# Mutating a minibinder against a Burkholderiaceae acyl carrier protein

The target is an acyl carrier protein from Burkholderiaceae, or possibly one domain of it: MAAPSFVYTISCVAKMLGESEDWLDELATMNLEPEDGCLGIIDELDVPAEQLVSVTAFTDAGIEALRELVAEAKRQSGATGSAGG

The starting design is an 84-residue minibinder: MKLEILKITKDSDGNISIEGKFEHDGEEYSVDIYSDKNMVQVAIYEDEDPLMVYAERIDSNMSEEELIEIMEEAIDKFIEMLNQ

Modelled complex:
Amino acid sequence: MAAPSFVYTISCVAKMLGESEDWLDELATMNLEPEDGCLGIIDELDVPAEQLVSVTAFTDAGIEALRELVAEAKRQSGATGSAGG
Amino acid sequence: MKLEILKITKDSDGNISIEGKFEHDGEEYSVDIYSDKNMVQVAIYEDEDPLMVYAERIDSNMSEEELIEIMEEAIDKFIEMLNQ
Repeated sequence: MAAPSFVYTISCVAKMLGESEDWLDELATMNLEPEDGCLGIIDELDVPAEQLVSVTAFTDAGIEALRELVAEAKRQSGATGSAGG
Repeated sequence: MKLEILKITKDSDGNISIEGKFEHDGEEYSVDIYSDKNMVQVAIYEDEDPLMVYAERIDSNMSEEELIEIMEEAIDKFIEMLNQ
């Protein structure tokens, strides 16, 4: 297993992909595992433990996997519109 | 490198915090690094929204120069990622 690399928050990835942050979070949580590159991280380090919030984040591999999920989801939802043309 | 150092803070325990900024494609980003004797952490933000994080365990305090190198590496990686 390669050494840990930089991770990108769901907010960053939503901006890259032009998609809803909440939707991407749901797709990733339901379909990806940490070994796929989808991790929970703490987004604030100098707060009391009860205020800590876990944020979904992605490695490079996780972003690639998420791109595939987005494309598949769009084919499923867009297939009716495209075929009806 | 386009990193602009805004503030370096050192406390009596040797902990170091460096605040910086950089610009890419007309957008301004913040990059902060913090290190104590056990860890180093760098994060990139836009409007206080965290976008990228890196953290690593270490065995001893890092110098300011070493921390700045990590900040520059983080910026380079972040920009590469945005350009995909």

The site centres on target strand S5 to T9, which offers backbone hydrogen bonds and the aromatic rings of F6 and Y8. Target loop residues A2 to P4 precede it, and a helix bearing S11, C12, K15 and M16 follows. The binder pairs its fifth strand with this target strand and lays its helix against the rings.

All structures and effects here come from structure prediction, with no binding measured. Below, target residues are marked as such, and all others are the binder's.

## Mutant 1: L51->A, Y54->V, M81->Q

On the pairing strand, L51 shares backbone hydrogen bonding with target T9 and touches target C12, while Y54 rests on target F6. M81, in the helix, contacts target Y8, M16 and I63.

Predicted affinity decreases sharply, so the start remains the working design. The model finds no reliable placement for this mutant. Losing hydrophobic surface in three places at once may be too much, but no single mutation can be blamed.

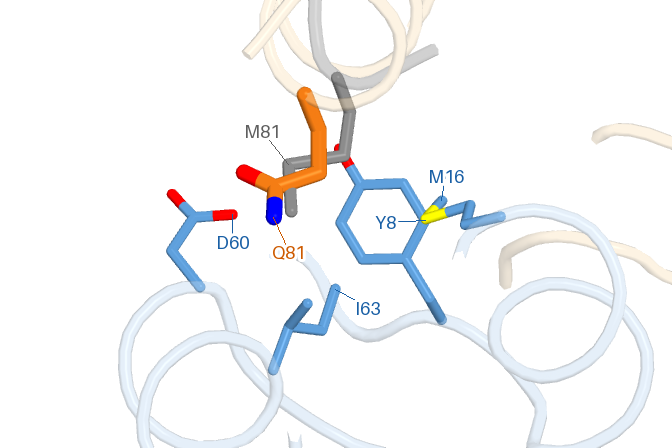
M81->Q beside target Y8, M16, D60 and I63, with the old side chain gray, the new one orange and target residues blue. Here and below, any dashes link polar atoms that lie close in one sampled model; some don't hold up in repeat predictions, and the text doesn't count them.

## Mutant 2: D32->T, A55->V

Neither D32, on the third strand, nor A55, on the pairing strand, has a consistent target contact.

Predicted affinity is about the same, and neither mutation is kept. V55 reaches target L45 and F78 meets target Y8, while M81 loses target M16. These small shifts may offset one another.

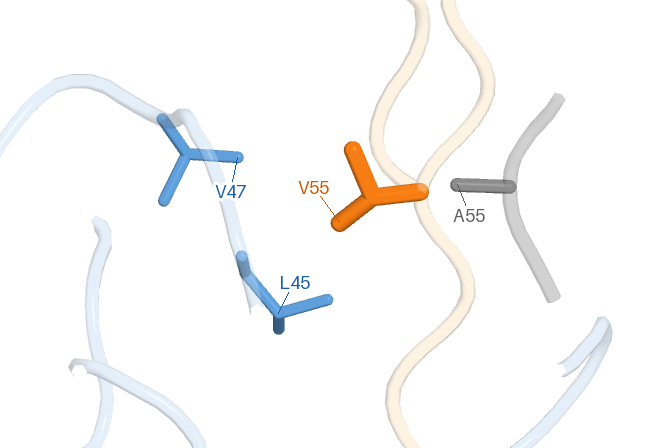
A55->V with target L45 and V47.

## Mutant 3: D49->I, Y54->L, M81->A

D49, early in the pairing strand, hydrogen-bonds to target S11. Y54 lies against target F6, and M81 against target Y8, M16 and I63.

The mutant roughly matches the working design in silico and is set aside. I49 loses the hydrogen bond, L54 spreads over target P4, S5 and F6, and A81 retains only target Y8. None of the three original side chains seems indispensable, although gains could be masking losses.

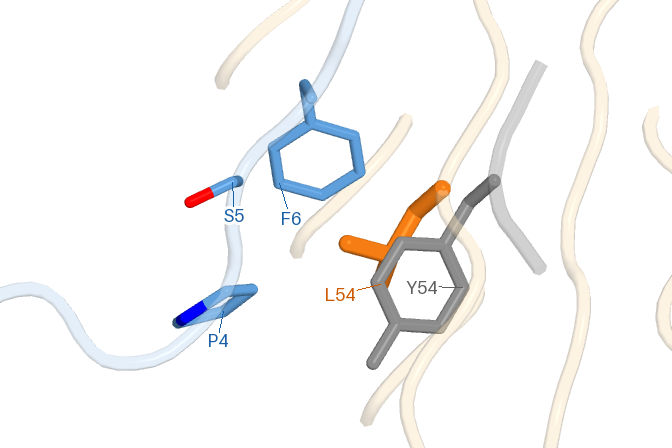
Y54->L with target P4, S5 and F6.

## Mutant 4: P50->L, E56->Q, E73->Y

P50 hydrogen-bonds through its backbone to target T9 and touches target D43. E56, farther along that strand, and E73, in the helix, have no lasting contacts.

This combination is predicted to strengthen binding and becomes the working design. L50 keeps proline's contacts and adds packing against target T9, Y73 reaches target F6, and Q56 stays free. Elsewhere, Y45 meets target L45, and A55 pairs with the backbone of target S5.

Replacing proline may let the strand pair more regularly, while tyrosine supplies a broad surface for an aromatic neighbour. Either could explain the gain.

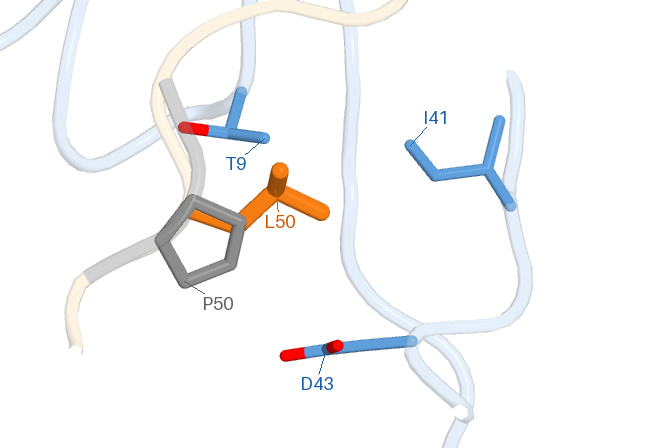
P50->L with target T9, I41 and D43.

## Mutant 5: Y54->G, A55->V

Y54 now lies across target P4, S5 and F6, and A55 is backbone-paired with target S5.

Predicted affinity increases, and both mutations are carried forward. G54 only grazes those residues and V55 preserves the pairing, but Q56 now touches target A2 and A3 and hydrogen-bonds to the backbone of the former.

Removing the bulky ring plausibly lets the target's N-terminal loop settle closer. A55->V made little difference in mutant 2, which points toward glycine, though the different background prevents firm credit.

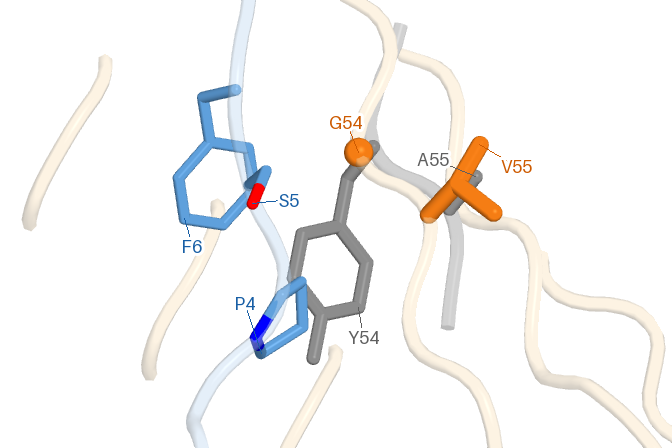
Y54->G and A55->V with target P4, S5 and F6.

## Mutant 6: E80->D, L82->M

Both positions lie near the end of the helix. E80 has no regular partner on the target, and L82 just brushes target M16.

The pair outperforms the working design in silico and is adopted. M82 sits against target M16, D80 stays off the interface, and K77 recovers the salt bridge to target D60 seen at the start. Methionine's longer, flexible chain may reach this hydrophobic spot more easily, but its effect is not isolated.

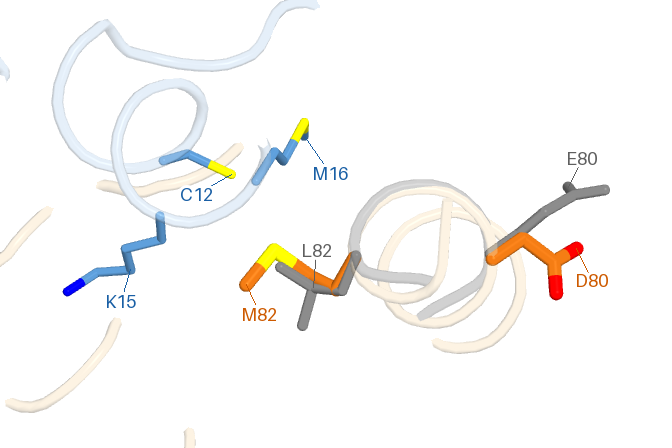
L82->M and E80->D with target C12, K15 and M16.

## Mutant 7: M52->S, Q56->D, K77->W

M52, on the pairing strand, covers target F6 and Y8. Q56 hydrogen-bonds to the backbone of target A2 and touches target A3 and P4. K77 contacts target F6 and forms the salt bridge with target D60.

These mutations are predicted to weaken binding and are dropped. S52 hydrogen-bonds to the backbone of target V7 but leaves target F6. D56 shifts its hydrogen bond to target A3, and W77 trades the salt bridge for a hydrogen bond to target Y8. The new polar contacts probably fail to repay the lost hydrophobic cover and charge pairing.

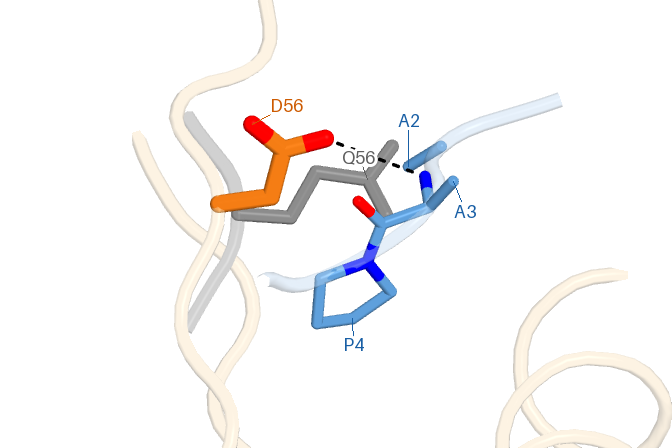
Q56->D with target A2, A3 and P4.

## Mutant 8: G54->V, M82->I

G54 skims target P4, S5 and F6, while M82 rests on target M16.

Predicted affinity decreases, so the working design stands. V54 contacts target F6 and I82 still reaches target M16. However, Q56 and Y73 lose target A3 and I70 loses target P4, as Q56 and M62 pick up target M1. This rearrangement suggests that valine displaces the target's N-terminal loop, though isoleucine may share the cost.

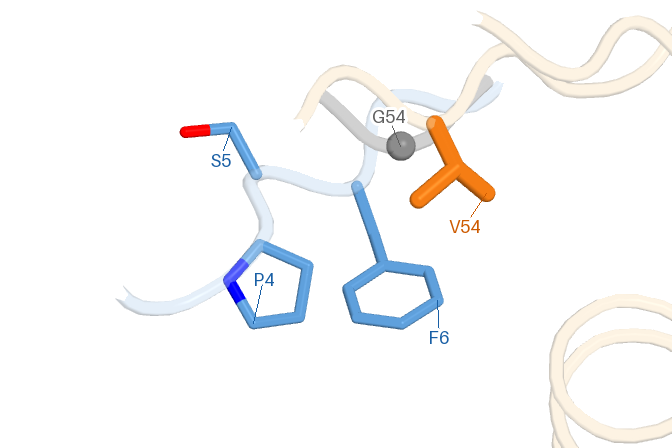
G54->V with target P4, S5 and F6.

## Mutant 9: M1->S, E48->G, L51->Q

M1 and E48 are loop residues without persistent target contacts. L51 pairs with target T9 and lies against target S11, C12 and K15.

The mutant outperforms the working design in silico and replaces it. Q51 keeps the pairing and the contact with target C12, and adds hydrogen bonds to target S11 and K15. S1 and G48 remain off the interface.

An amide suits these polar neighbours, but new hydrogen bonds need not be the source of the gain. Glycine at 48 could, for instance, ease the turn into the pairing strand.

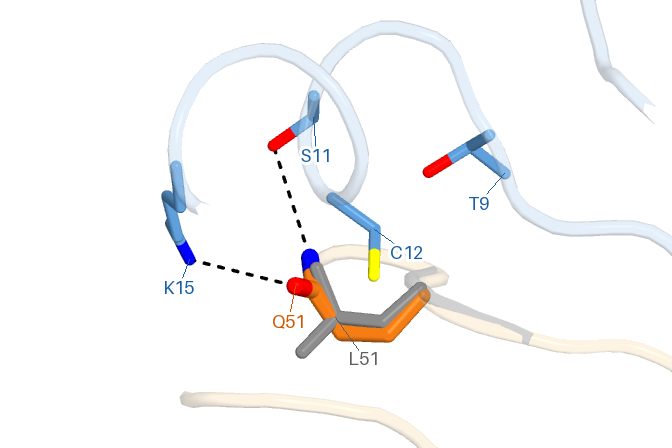
L51->Q with target T9, S11, C12 and K15.

## Mutant 10: D49->T, G54->N, Q84->E

D49 hydrogen-bonds to target S11. G54 lightly touches target P4 to F6, as the terminal Q84 does target E64 and R67.

This mutant underperforms in silico and is discarded. N54 hydrogen-bonds to the backbone of target P4 and S5, but V55 loses its pairing with target S5, Q56 loses target A3, and I70 loses target P4. T49 gives up its hydrogen bond, and E84 puts negative charge near target E64. Crowding at 54 again looks likely, perhaps compounded by repulsion.

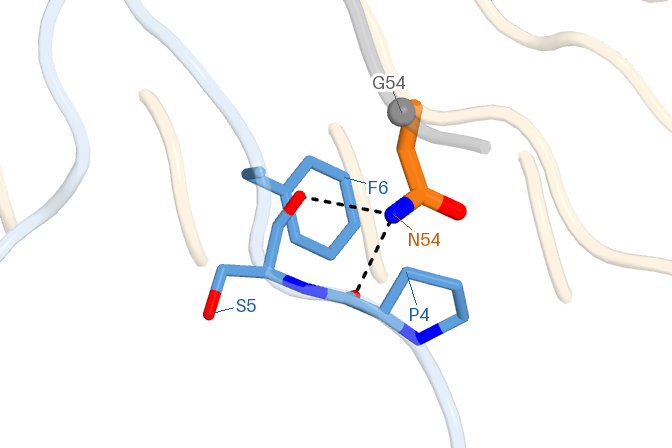
G54->N with target P4, S5 and F6.

## Mutant 11: V42->I, Q51->L

V42, on the fourth strand, makes marginal contact with target F6. The Q51 side chain hydrogen-bonds to target S11 and K15.

Predicted affinity is essentially unchanged, and the working design stays. I42 is just as peripheral, while L51 keeps the backbone pairing and rests on target S11 and C12. Leucine's packing apparently substitutes for glutamine's hydrogen bonds.

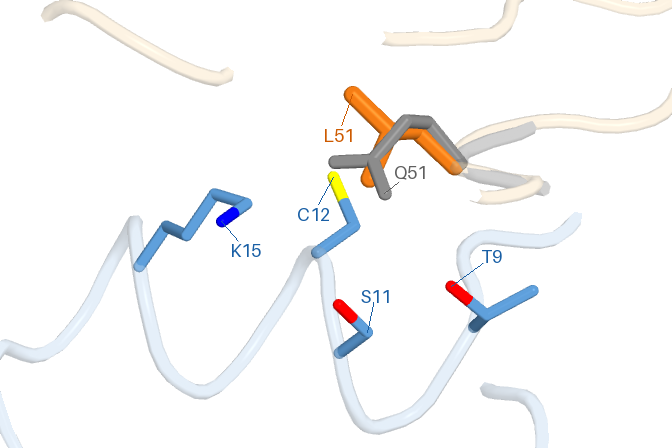
Q51->L with target T9, S11, C12 and K15.

## Mutant 12: D49->V, Q51->L

D49 and Q51 both hydrogen-bond to target S11, and Q51 also bonds to target K15.

The result is a near tie in silico, so neither mutation is retained. V49 hardly reaches target S11, and L51 lies against target S11 and C12. The lost hydrogen bonds seem to be worth little overall, as is common where water can compete for polar groups.

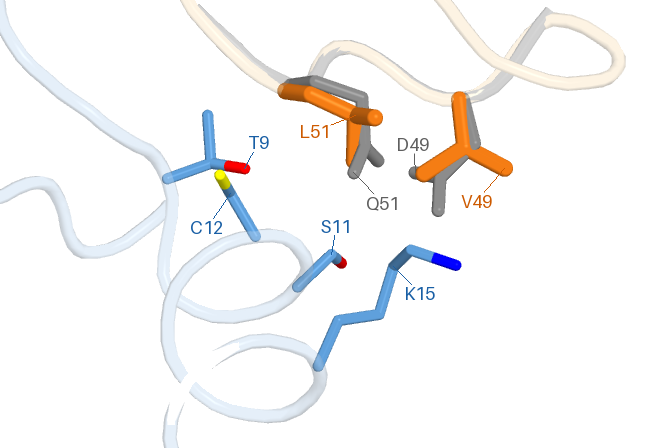
Q51->L and D49->V with target T9, S11, C12 and K15.

## Mutant 13: Q51->G, V53->R, A74->Q

Q51 pairs with target T9 and contacts target S11, C12 and K15. V53 pairs with target V7, and A74 faces target F6 from the helix.

Binding is predicted to weaken greatly, and the mutant is rejected. Both backbone pairings survive, but G51 has no side chain to offer the target helix. R53 hydrogen-bonds to the backbone of target I42, and Q74 still meets target F6. Although V42 and F78 gain contacts, D49 loses target S11, Q56 loses target A3, and I70 loses target P4.

Larger polar residues in the centre may distort the fit at both ends, and glycine may loosen the strand. Their shares cannot be separated.

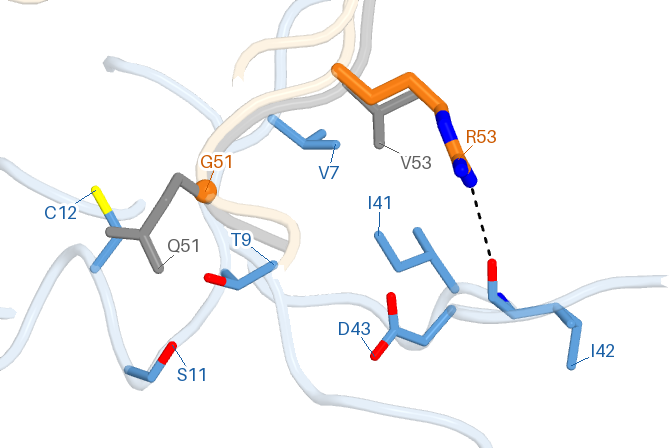
Q51->G and V53->R with target V7, T9, S11, C12, I41, I42 and D43.

## Mutant 14: D49->V, Q51->L, E69->D

D49 hydrogen-bonds to target S11, and Q51 to target S11 and K15. E69, in the helix, has no stable target contact.

Predicted affinity holds level, leaving the working design in place. V49 loses its hydrogen bond, while L51 bonds through its backbone to target T9 and touches target S11 and C12. D69 stays uninvolved, and comparison with mutant 12 suggests that shortening this acid matters little.

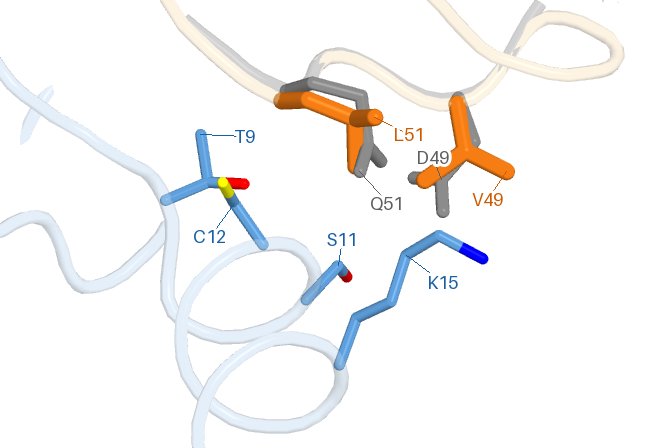
Q51->L and D49->V with target T9, S11, C12 and K15.

## Mutant 15: Q51->L, R57->E

Q51 offers its amide to target S11 and K15. R57, at the far end of the pairing strand, does not regularly engage the target.

No clear change in binding is predicted, and the pair is not adopted. L51 again holds target T9, S11 and C12. E57 finds no target partner, which probably explains why the charge reversal is tolerated.

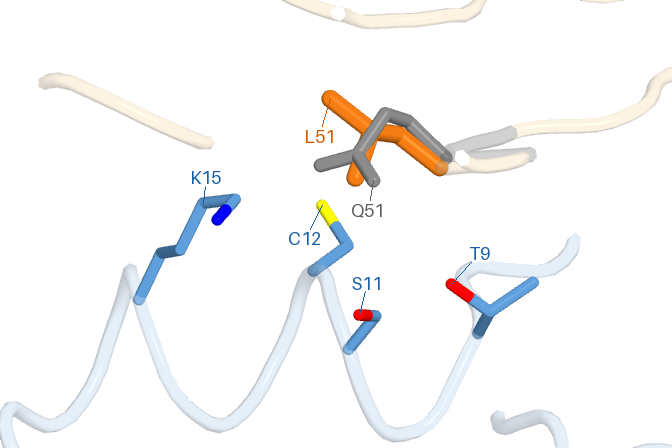
Q51->L with target T9, S11, C12 and K15.

## Mutant 16: Q51->L, E69->L

Q51 contacts target T9, S11, C12 and K15, whereas E69 lies outside the interface.

The mutant performs on a par with the working design in silico and is not kept. L51 retains only the pairing with target T9 and contact with target C12, and L69 gains nothing. Added hydrophobic surface presumably offers little where it does not meet the target.

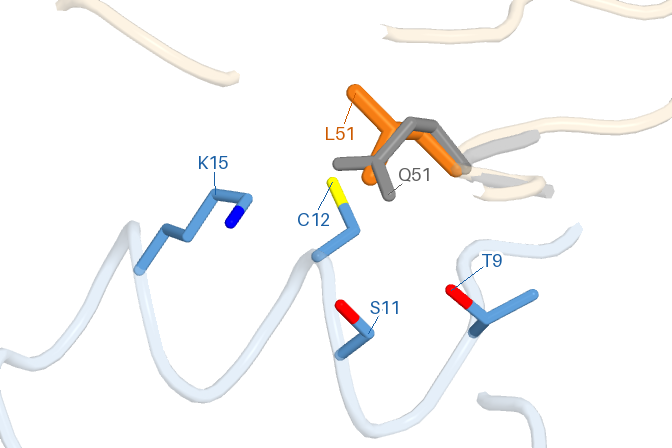
Q51->L with target T9, S11, C12 and K15.

## Mutant 17: Q51->L, V55->Q, I79->V

Q51 hydrogen-bonds to target S11 and K15, and V55 pairs with target S5. I79, in the helix, has no sustained target contact.

Predicted affinity stays about where it was, and the working design is retained. L51 lies against target S11, C12 and K15. Q55 loses the pairing and Q56 loses target A3, while V42 gains target F6. The contacts do not clearly explain why these losses cost so little.

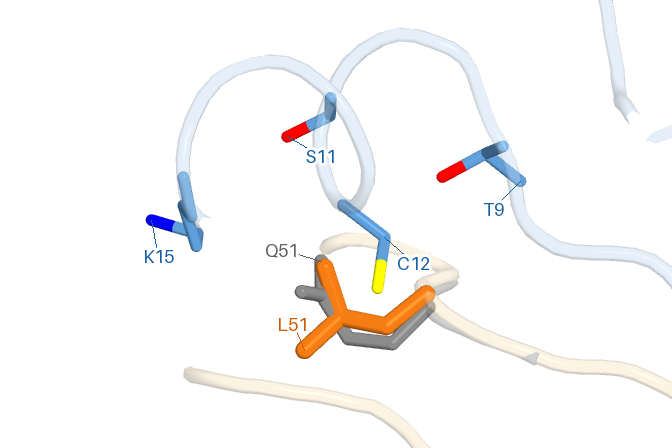
Q51->L with target T9, S11, C12 and K15.

## The best design and what the target wants

The best design is mutant 9, which far outperforms the start in silico. It carries M1->S, E48->G, P50->L, L51->Q, Y54->G, A55->V, E56->Q, E73->Y, E80->D and L82->M.

Its sequence is: SKLEILKITKDSDGNISIEGKFEHDGEEYSVDIYSDKNMVQVAIYEDGDLQMVGVQRIDSNMSEEELIEIMEYAIDKFIDMMNQ

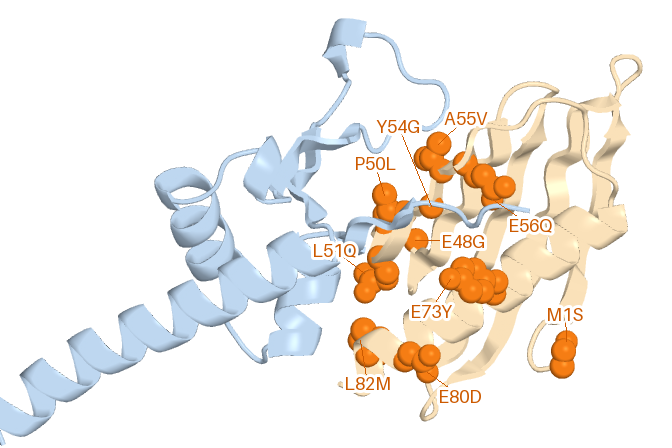
The final complex, with the target pale blue, the binder pale orange and side chains that differ from the start as orange spheres.

The predictions favor a binder that extends the target's sheet, with positions 51, 53 and 55 backbone-paired to target T9, V7 and S5. Along that strand they favor leucine at 50, hydrophobic M52 over target F6 and Y8, and glycine at 54, which appears to let the target's N-terminal loop rest against Q56, I70 and Y73.

On the helix, the favored arrangement surrounds target F6 with aromatic Y73, small A74 and the long chain of K77, whose charge complements target D60. Flexible, hydrophobic M81 and M82 cover target Y8 and M16, respectively. Most of these preferences rest on grouped mutations.

The polar edge looks more forgiving. E46 forms a salt bridge with target K15 but is never varied, position 49 tolerates hydrophobic replacements, and glutamine and leucine serve about equally at 51.

The predictions disfavor combinations that replace G54 with valine or asparagine, shrink 51 to alanine or glycine, put large polar residues at 53 and 74, or sacrifice both M52 and K77. An extra hydrogen bond is not expected to help when it comes at the expense of the surrounding fit.